The target is Immunity protein 8 of a polymorphic toxin system from Sphingomonas.

Target sequence: MQAELRSLFSSDVDDLRSHAPGEAFCVTLRALIGPSGLPGEESFDFEVCSPDWLAAEVERDVLVSGRFHLFMARFDYEAVERYVAKRVAQATGTDWAEVAAKLARWSRWEFED

Starting antibody Fv, with VH and VL each numbered sequentially: VH: EVQLQQSGAELVRPGALVKLSCKASGFTFTSYSMHWVKQRPEQGLELIGWIYPGNGETIYDPKFQDKASITADTSSNTAYLQLSSLTSEDTAVYYCARLLFYRFDYWGQGTTLTVSS VL: DIKMTQSPSSMSASLGESVTITCKASRDVIIYLSWYQQKPWKSPKTLIYYTDDLEDGVPSRFSGSGSGQDYSLTISSLESDDTATYYCLQMRGSQWTFGSGTKLELK

Folding the sequences together gives this model.
């Protein structure tokens, strides 16, 4: 069983393909991911942030967990989509629970305990 | 070395039933989906369906749900495609192919099926 | 159900030229698209997967590009061995669809 990215969107940004924030950004994304070749999907959330955003965040909060974050210097949706779609496709297992657990290592699975 | 060895050419009459085979070697048969692909000279490639031999799950393209039956025998590492109620539209070359990371990385040599009266 | 429109259906080109074959999907297929080469009387062979990843043993003069609904295969510096039919395959969801094929002949 192998994972497939079904869609990638943000509740805060209507058009990700044209989104061009400044040098300090953090964009929350929801990935709908399901088993390749089969119906059904679940949500996996993460943030795409700039190093400048992280620097400001660490200054404010002293310590910030790296989990659930991807970092890039300039926001480029097509580069994000390509990276995420390939990384999702590398998640394999004997059943969906095993696949979803692997995805949960880097994204917030909606059923994670 | 990965190999998919398909059964030999078939010449059959309309209305008959045929079972084509695809014997796998060189990999863990139960760990990969096996897909069947139909090719007619002027129609290109069509996916029929697939089986995951590890759990026996099958999926069919809607066009083939009443035509095709896909099975696997894990003791012989062999996938099967059964075609029923044969017509001239079933005359084609049939391939089996192994799925790996969003591509068919190994293909069988093809089996030619001719449905003729 | 995602329909794939592959263009052109056939083409002729000279040795050393570059050619581009396109596939357009009726819906966004993200990047889950692969390209296959089929020589006469032979089974298909994978060239490219994930839109632009080259299969091991495939010459670097083959390249893929695209996103969303629009995808391309480019063959630079054509060689006589490139005479074949080329197919794209979209692999999003449960109903995967081949393009109709592009027959490439050398002049």
């Amino acid at each position: 069983m192998q994972a497939e990215l079904r869609s990638l969107f943000s509740s805060d940004v209507d058009d990700l393909r044209s989104h061009a924030p400044g040098e300090a950004f953090c964009v929350t994304l929801r990935a709908l991911i399901g088993p390749s070749g089969l119906p059904g999907e679940e949500s996996f959330d993460f943030e795409v942030c700039s190093p400048d955003w992280l620097a400001a965040e660490v200054e404010r909060d002293v310590l910030v967990s790296g989990r659930f974050h991807l970092f890039m210097a300039r926001f480029d949706y097509e580069a994000v989509e390509r990276y995420v779609a390939k990384r999702v496709a590398q998640a394999t297992g004997t059943d969906w629970a095993e696949v979803a657990a692997k995805l949960a290592r880097w994204s917030r699975w909606e059923f994670e305990d | 070395e990965v190999q998919l060895q398909q059964s030999g050419a078939e010449l059959v009459r309309p209305g008959a039933l045929v079972k084509l085979s695809c014997k796998a070697s060189g990999f863990t048969f139960t760990s990969y989906s096996m897909h069947w692909v139909k090719q007619r000279p002027e129609q290109g490639l069509e996916l029929i369906g697939w089986i995951y031999p590890g759990n026996g799950e099958t999926i069919y393209d809607p066009k083939f749900q009443d035509k095709a039956s896909i099975t696997a025998d894990t003791s012989s590492n062999t996938a099967y495609l059964q075609l029923s109620s044969l017509t001239s539209e079933d005359t084609a070359v049939y391939y089996c192919a192994r799925l790996l990371f969003y591509r068919f990385d190994y293909w069988g040599q093809g089996t030619t099926l001719t449905v003729s009266s | 159900d995602i329909k794939m429109t592959q263009s052109p259906s056939s083409m002729s080109a000279s040795l050393g030229e570059s050619v581009t074959i396109t596939c357009k999907a009726s819906r966004d297929v993200i990047i889950y698209l692969s390209w296959y080469q089929q020589k006469p009387w032979k089974s298909p062979k994978t060239l490219i997967y994930y839109t632009d990843d080259l299969e091991d043993g495939v010459p670097s003069r083959f390249s893929g590009s695209g996103s969303g609904q629009d995808y391309s295969l480019t063959i630079s510096s054509l060689e006589s061995d490139d005479t074949a039919t080329y197919y794209c395959l979209q692999m999003r969801g449960s109903q995967w669809t081949f393009g109709s094929g592009t027959k490439l002949e050398l002049k």

Every structure and binding outcome here comes from prediction, and none has been measured.

What happens when VL D52T, D53Y and W96K are made together? By the model, this variant is far less likely to bind than its parent, the starting design. In CDR-L2, VL Asp52 forms salt bridges with Arg82 and Lys86 on a target helix, and VL Asp53 also pairs with that lysine. VL Trp96 only grazes the target's Ser36 and Gly37. The variant cannot be placed reliably. Removing both acids beside a basic patch may be costly, though the new lysine could also contribute.

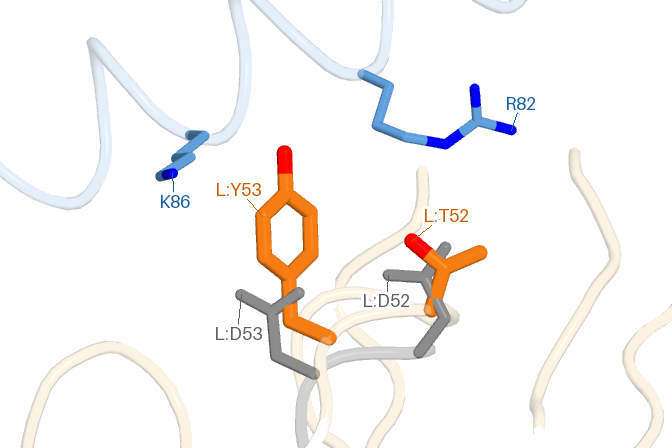
VL D53Y and D52T beside target Arg82 and Lys86, with old side chains in gray, new ones in orange and target residues in blue. In every panel, a dashed line is a polar contact in that particular model; the discussion ignores those that don't recur across predictions.

How does VH Y102Q fare alongside VL Y32R and S94D? The model rates binding less likely, so the parent stays. VH Tyr102 in CDR-H3 lies against target Gln2, Glu4 and Ala89. VL Tyr32 in CDR-L1 covers target Glu4, Leu5 and Ala85, hydrogen bonding to the backbone of the latter two, while VL Ser94 hardly reaches target Gly37. No dependable pose emerges, but flexible polar side chains are plausibly poor substitutes for rings that span the target's strand and helix.

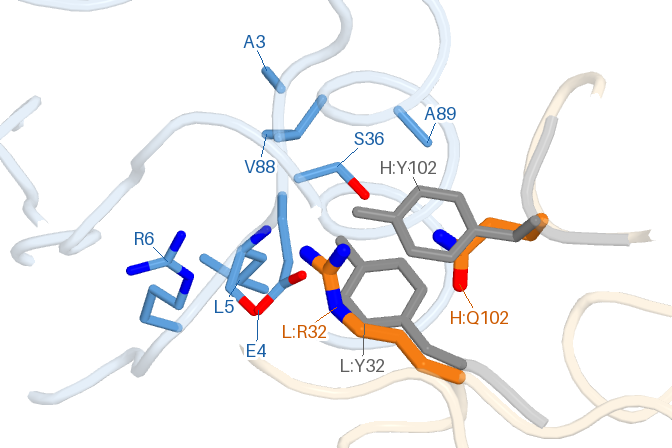
VL Y32R and VH Y102Q, overlaid on the parent's pose, near target Glu4, Leu5, Ser36 and Ala89.

What if those tyrosines change through VH Y102F and VL Y32L? Predicted binding becomes far less likely, and the edits are dropped. VH Phe102 keeps the ring but lacks the hydroxyl, while VL Leu32 gives up both. The model finds no convincing arrangement for the complex. Losing the ring over target Glu4, Leu5 and Ala85 is the bigger chemical change, although this pair alone cannot assign the blame.

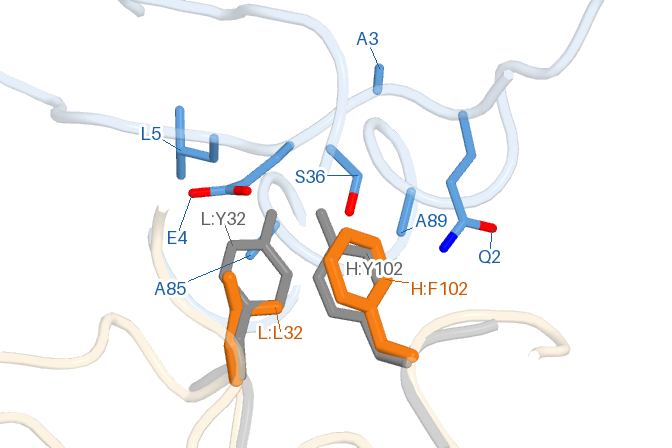
VH Y102F and VL Y32L among target Gln2, Glu4, Leu5, Ser36, Ala85 and Ala89.

What does VH I59H do on its own? It leaves the antibody less likely to bind, by the model, and is not kept. VH Ile59 and VH Trp50, both in CDR-H2, rest against Leu38 in a target loop. The histidine variant has no trustworthy pose, which suggests that this leucine prefers a nonpolar neighbor to a polar ring.

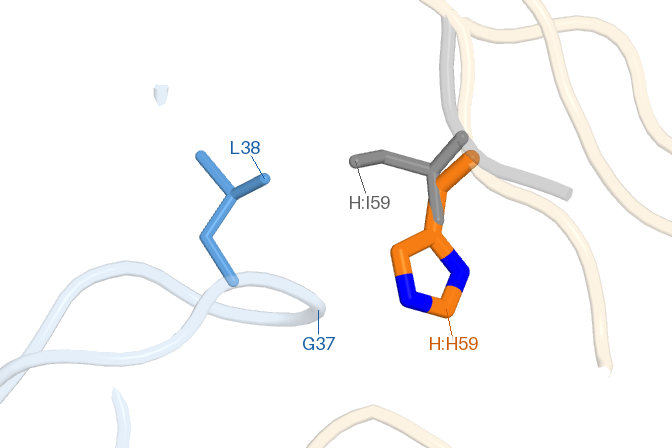
VH I59H next to target Gly37 and Leu38.

How does the model respond to VH E57I with VL R92K? It judges the variant less likely to bind, and the parent stands. VH Glu57 only brushes target Leu38, whereas VL Arg92 in CDR-L3 hydrogen bonds to the backbone of target Arg6. Lysine keeps the charge but lacks arginine's broad, flat end, which may matter here. With two edits and an uncertain pose, that remains an inference.

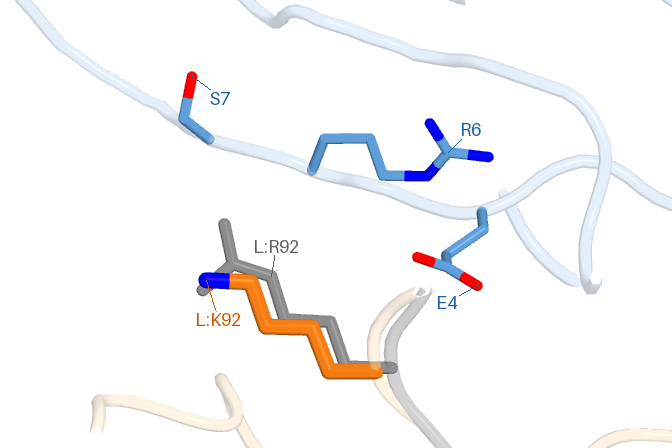
VL R92K, overlaid on the parent's pose, beside target Glu4, Arg6 and Ser7.

What comes of pairing VL D52Q with VL R92Y? This variant is more likely to bind in the model and becomes the parent. VL Tyr92 retains the hydrogen bond to the backbone of target Arg6 and also packs against that residue, replacing a positive charge beside an arginine with a neutral ring. VL Gln52 trades its salt bridges for packing against target Arg82. Nearby, the VL Tyr50 backbone gains a hydrogen bond to that same Arg82, and VL Ile30 loses touch with target Leu5. Either edit could be responsible for the gain.

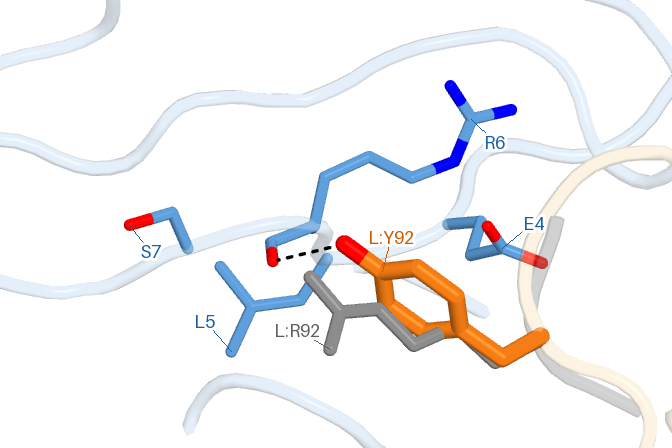
VL R92Y alongside target Glu4, Leu5, Arg6 and Ser7.

Where do VL D28E, G93D and S94G lead? The predicted chance of binding is about the same, so the parent is retained. VL Glu28 keeps the salt bridge to target Arg17 without the aspartate's closeness to the like-charged target Glu81. VL Asp93 gains a salt bridge to target Arg6, but sits near the acidic target Glu4 and loses a backbone hydrogen bond with target Gly37. VL Gly94 gives up serine's packing against target Leu38. The gains and losses appear to cancel.

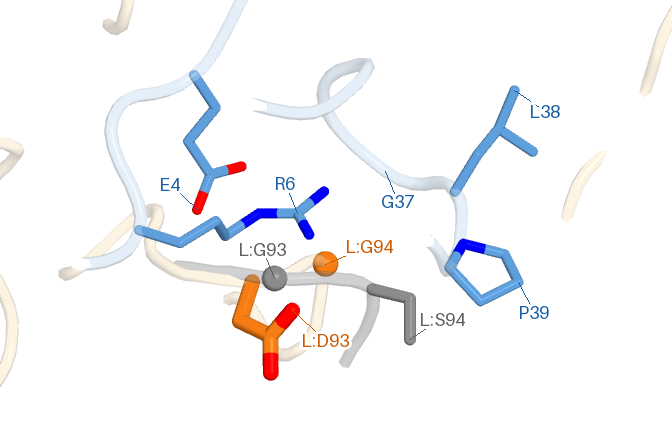
VL G93D and S94G with target Glu4, Arg6, Gly37, Leu38 and Pro39.

And what of VL S94Q alone? Binding is more likely, by the model, and the edit is carried forward. Where VL Ser94 packs only against target Leu38, glutamine lies along target Gly37, Leu38 and Pro39. Its greater length seems to let CDR-L3 cover more of this loop.

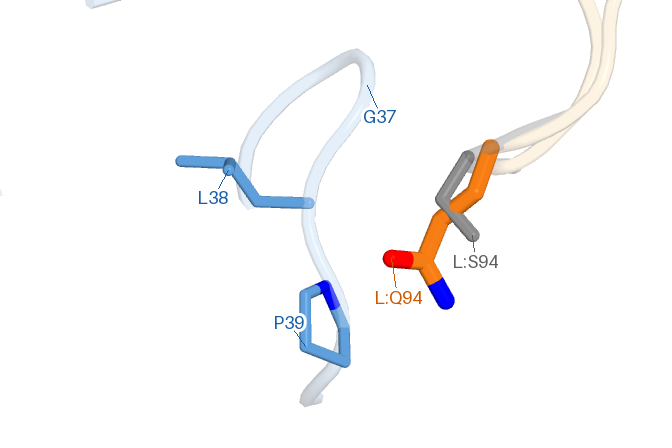
VL S94Q beside target Gly37, Leu38 and Pro39.

What follows from combining VH E57M with VL I31W and T51E? The model finds the result far less likely to bind, and it is set aside. VL Ile31 fits against Arg82, Ala85 and Lys86 on the target helix, while VH Glu57 and VL Thr51 make only glancing contact with the target. Tryptophan may be too bulky for the isoleucine's place, but there is no reliable pose to confirm this or to clear the other edits.

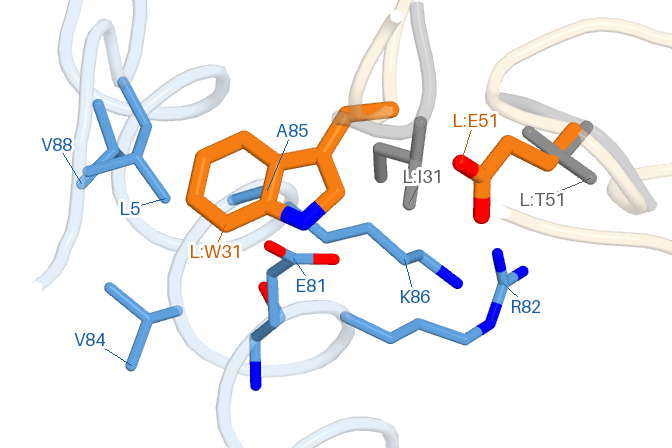
VL I31W and T51E, overlaid on the parent's pose, near target Glu81, Arg82, Ala85 and Lys86.

How do VL I30G and Q94S compare with the parent? Together they make binding far less likely in the model, so neither is kept. Glycine removes the VL Ile30 side chain that leans on target Glu81, and serine undoes the longer reach of VL Gln94 along the target loop. The complex no longer settles into a credible pose. Since an earlier parent held its pose with VL Ser94, the glycine probably accounts for much of the drop.

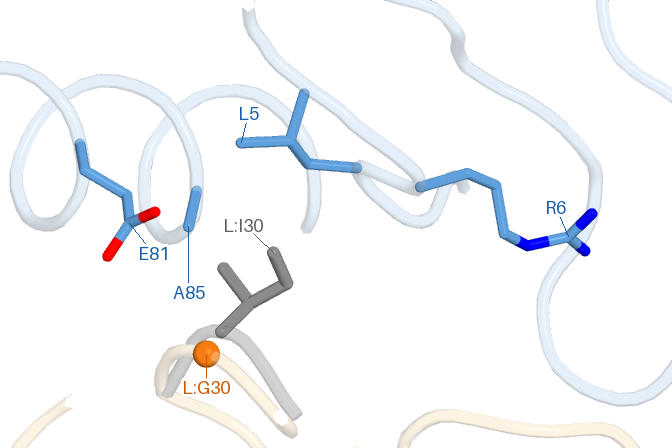
VL I30G, overlaid on the parent's pose, with target Leu5, Arg6, Glu81 and Ala85.

What is the effect of VL I30V, I31V and G93E? By the model, the variant is about as likely to bind as the parent, which stays. The antibody, however, sits differently. Both valines meet target Glu110 instead of the helix that the isoleucines touch. VL Glu93 has no steady partner, whereas the glycine's backbone hydrogen bonds to target Glu4. The tie therefore says little about how these residues suit the original site.

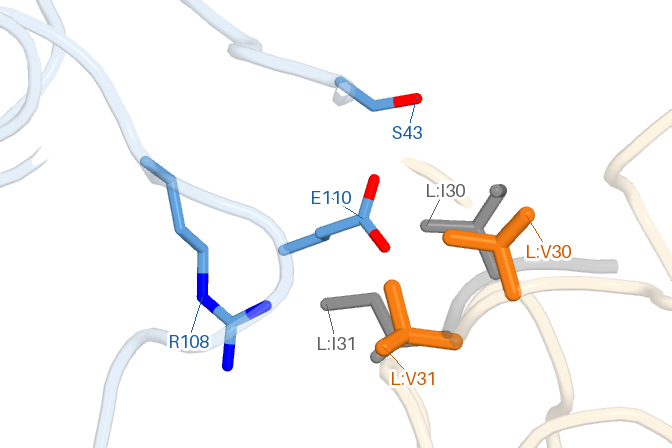
VL I30V and I31V near target Ser43, Arg108 and Glu110, with the parent overlaid on the variant's pose.

What happens with VL Q94N? The variant is predicted to be less likely to bind, and glutamine remains. Asparagine offers the same amide on a side chain one carbon shorter. It still touches target Gly37 but loses Leu38 and Pro39, suggesting that the amide alone is not enough without the reach.

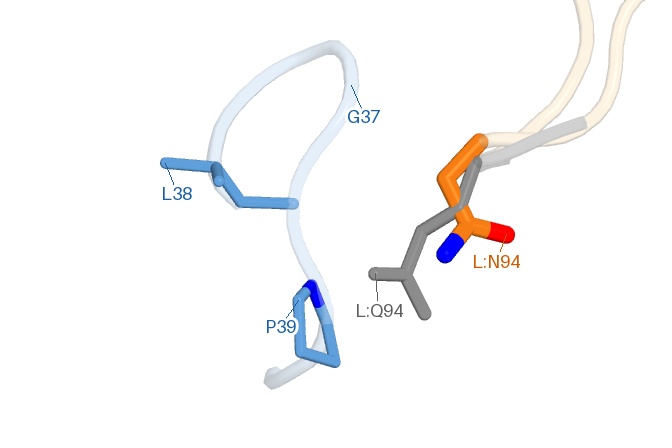
VL Q94N beside target Gly37, Leu38 and Pro39.

How do VH F101A and Y102F work out in CDR-H3? The model calls this variant more likely to bind, making it the parent. VH Ala101 scarcely meets target Gln2, against which the old phenylalanine packs. VH Phe102 gives up tyrosine's hydrogen bonds to target Glu4 and Ser36, yet keeps its packing against Gln2, Glu4 and Ala89 and extends it to Ser36. VL Trp96 also settles against target Gly37. The hydroxyl thus looks dispensable, which points to VL Y32L as the likelier problem when VH Y102F appeared earlier. Neither edit can be credited separately here.

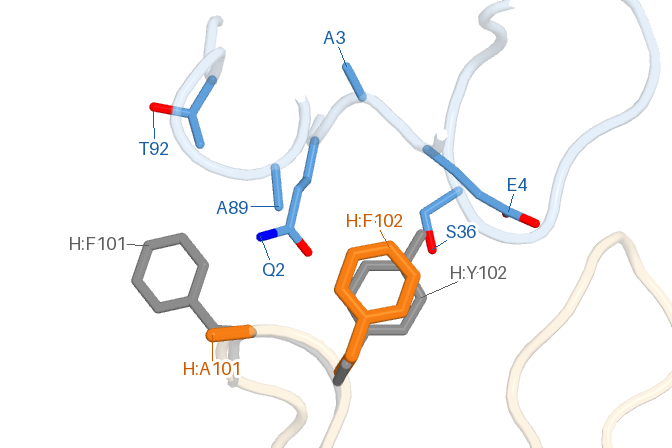
VH Y102F and F101A among target Gln2, Glu4, Ser36, Ala89 and Thr92.

What about VH E57I together with VL Y50R and G93D? Binding is far less likely, according to the model, and the parent is unchanged. VL Tyr50 lies against target Lys86 and Ala89, the VL Gly93 backbone hydrogen bonds to target Glu4 and Gly37, and VH Glu57 is peripheral. The variant's placement is too uncertain to read. VL G93D was tolerated in another combination, so suspicion falls mainly on the arginine, which would bring positive charge to a basic stretch of helix.

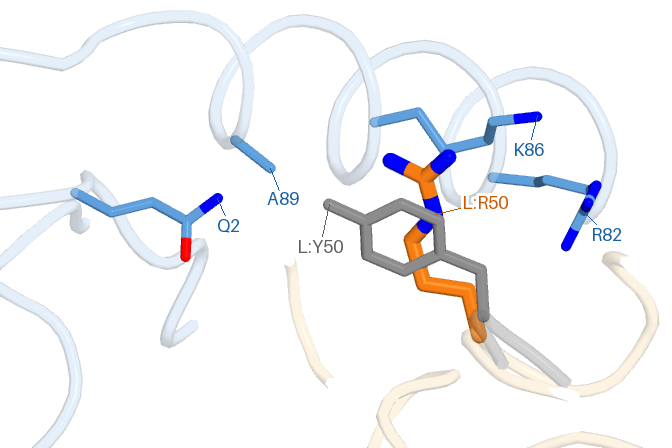
VL Y50R, overlaid on the parent's pose, near target Gln2, Arg82, Lys86 and Ala89.

How does VL Q94T turn out? It is less likely to bind than the parent, by the model, and is discarded. Threonine touches target Leu38 and Pro39 just as glutamine does in this parent. VL Ile30 and VL Ser67 even gain packing against target Leu5 and Glu78, respectively. The contacts do not explain this result.

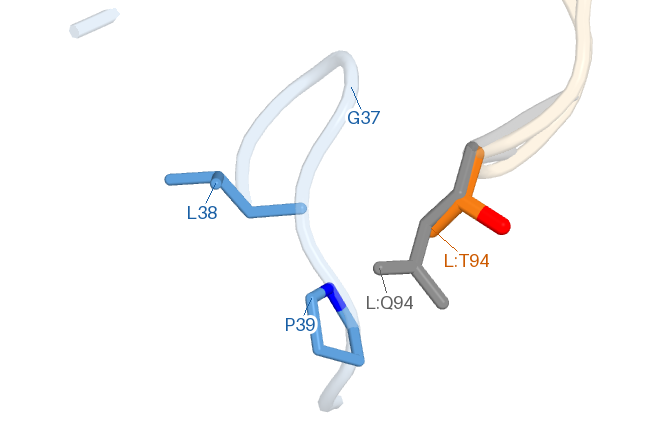
VL Q94T beside target Gly37, Leu38 and Pro39.

What results from VH L99Y with VL Y50F and T51A? The model considers binding more likely, and all three edits are kept. VH Leu99 in CDR-H3 has no steady contact, but tyrosine there packs against target Gln2 and hydrogen bonds to target Ser36. VL Phe50 preserves the old ring's helix contacts, and VL Ala51, like threonine, only skims target Arg82. Hydrogen bonds are lost from VL Tyr32 to the backbone of target Ala85 and from VL Ser67 to target Glu78. The new tyrosine offers a plausible explanation, though it is not tested alone.

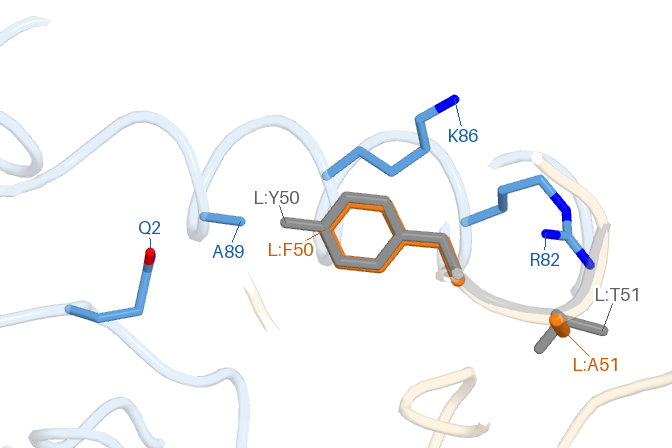
VL Y50F and T51A with target Gln2, Arg82, Lys86 and Ala89.

This variant is the best overall. It carries VH L99Y, F101A and Y102F with VL Y50F, T51A, D52Q, R92Y and S94Q. The model is confident of its interface and rates it far more likely to bind than the starting design.

Final sequence: VH: EVQLQQSGAELVRPGALVKLSCKASGFTFTSYSMHWVKQRPEQGLELIGWIYPGNGETIYDPKFQDKASITADTSSNTAYLQLSSLTSEDTAVYYCARYLAFRFDYWGQGTTLTVSS VL: DIKMTQSPSSMSASLGESVTITCKASRDVIIYLSWYQQKPWKSPKTLIYFAQDLEDGVPSRFSGSGSGQDYSLTISSLESDDTATYYCLQMYGQQWTFGSGTKLELK

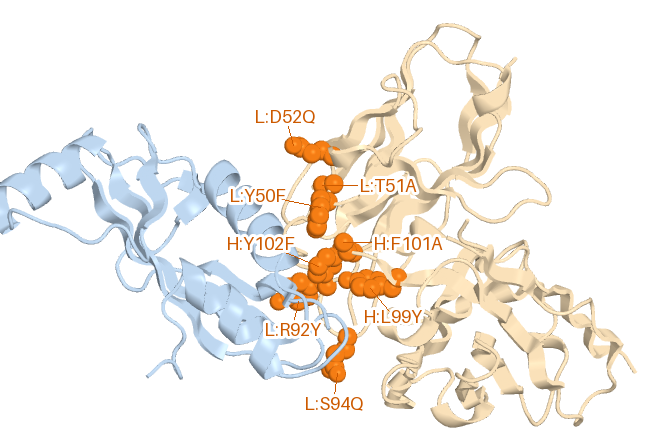
The whole final complex, with the target in pale blue, the antibody in pale orange and side chains that differ from the start as orange spheres.

For this target, the predictions favor aromatic side chains along its Gln2 to Arg6 segment, supplied by VH Tyr99, VH Phe102, VL Tyr32 and VL Tyr92. The ring at VH 102 needs no hydroxyl, and VH 101 can be small. Against the target helix from Glu81 to Ala89, they favor isoleucines at VL 30 and 31, a ring at VL 50, and VL Asp53 paired with target Lys86, while VL 52 can be neutral. An acid at VL 28 pairs with target Arg17.

At the target's Gly37 to Pro39 loop, the preferred partners are the nonpolar VH Trp50, VH Ile59 and VL Trp96, the backbone of VL Gly93, and glutamine at VL 94. The clearest things to avoid, each isolated by a single edit, are histidine at VH 59 and serine, asparagine or threonine at VL 94. Less certainly, because the edits came in groups, the predictions argue against losing the ring at VL 32, placing glycine at VL 30 or tryptophan at VL 31, removing both CDR-L2 acids at VL 52 and 53, or facing the helix's basic patch with arginine at VL 50.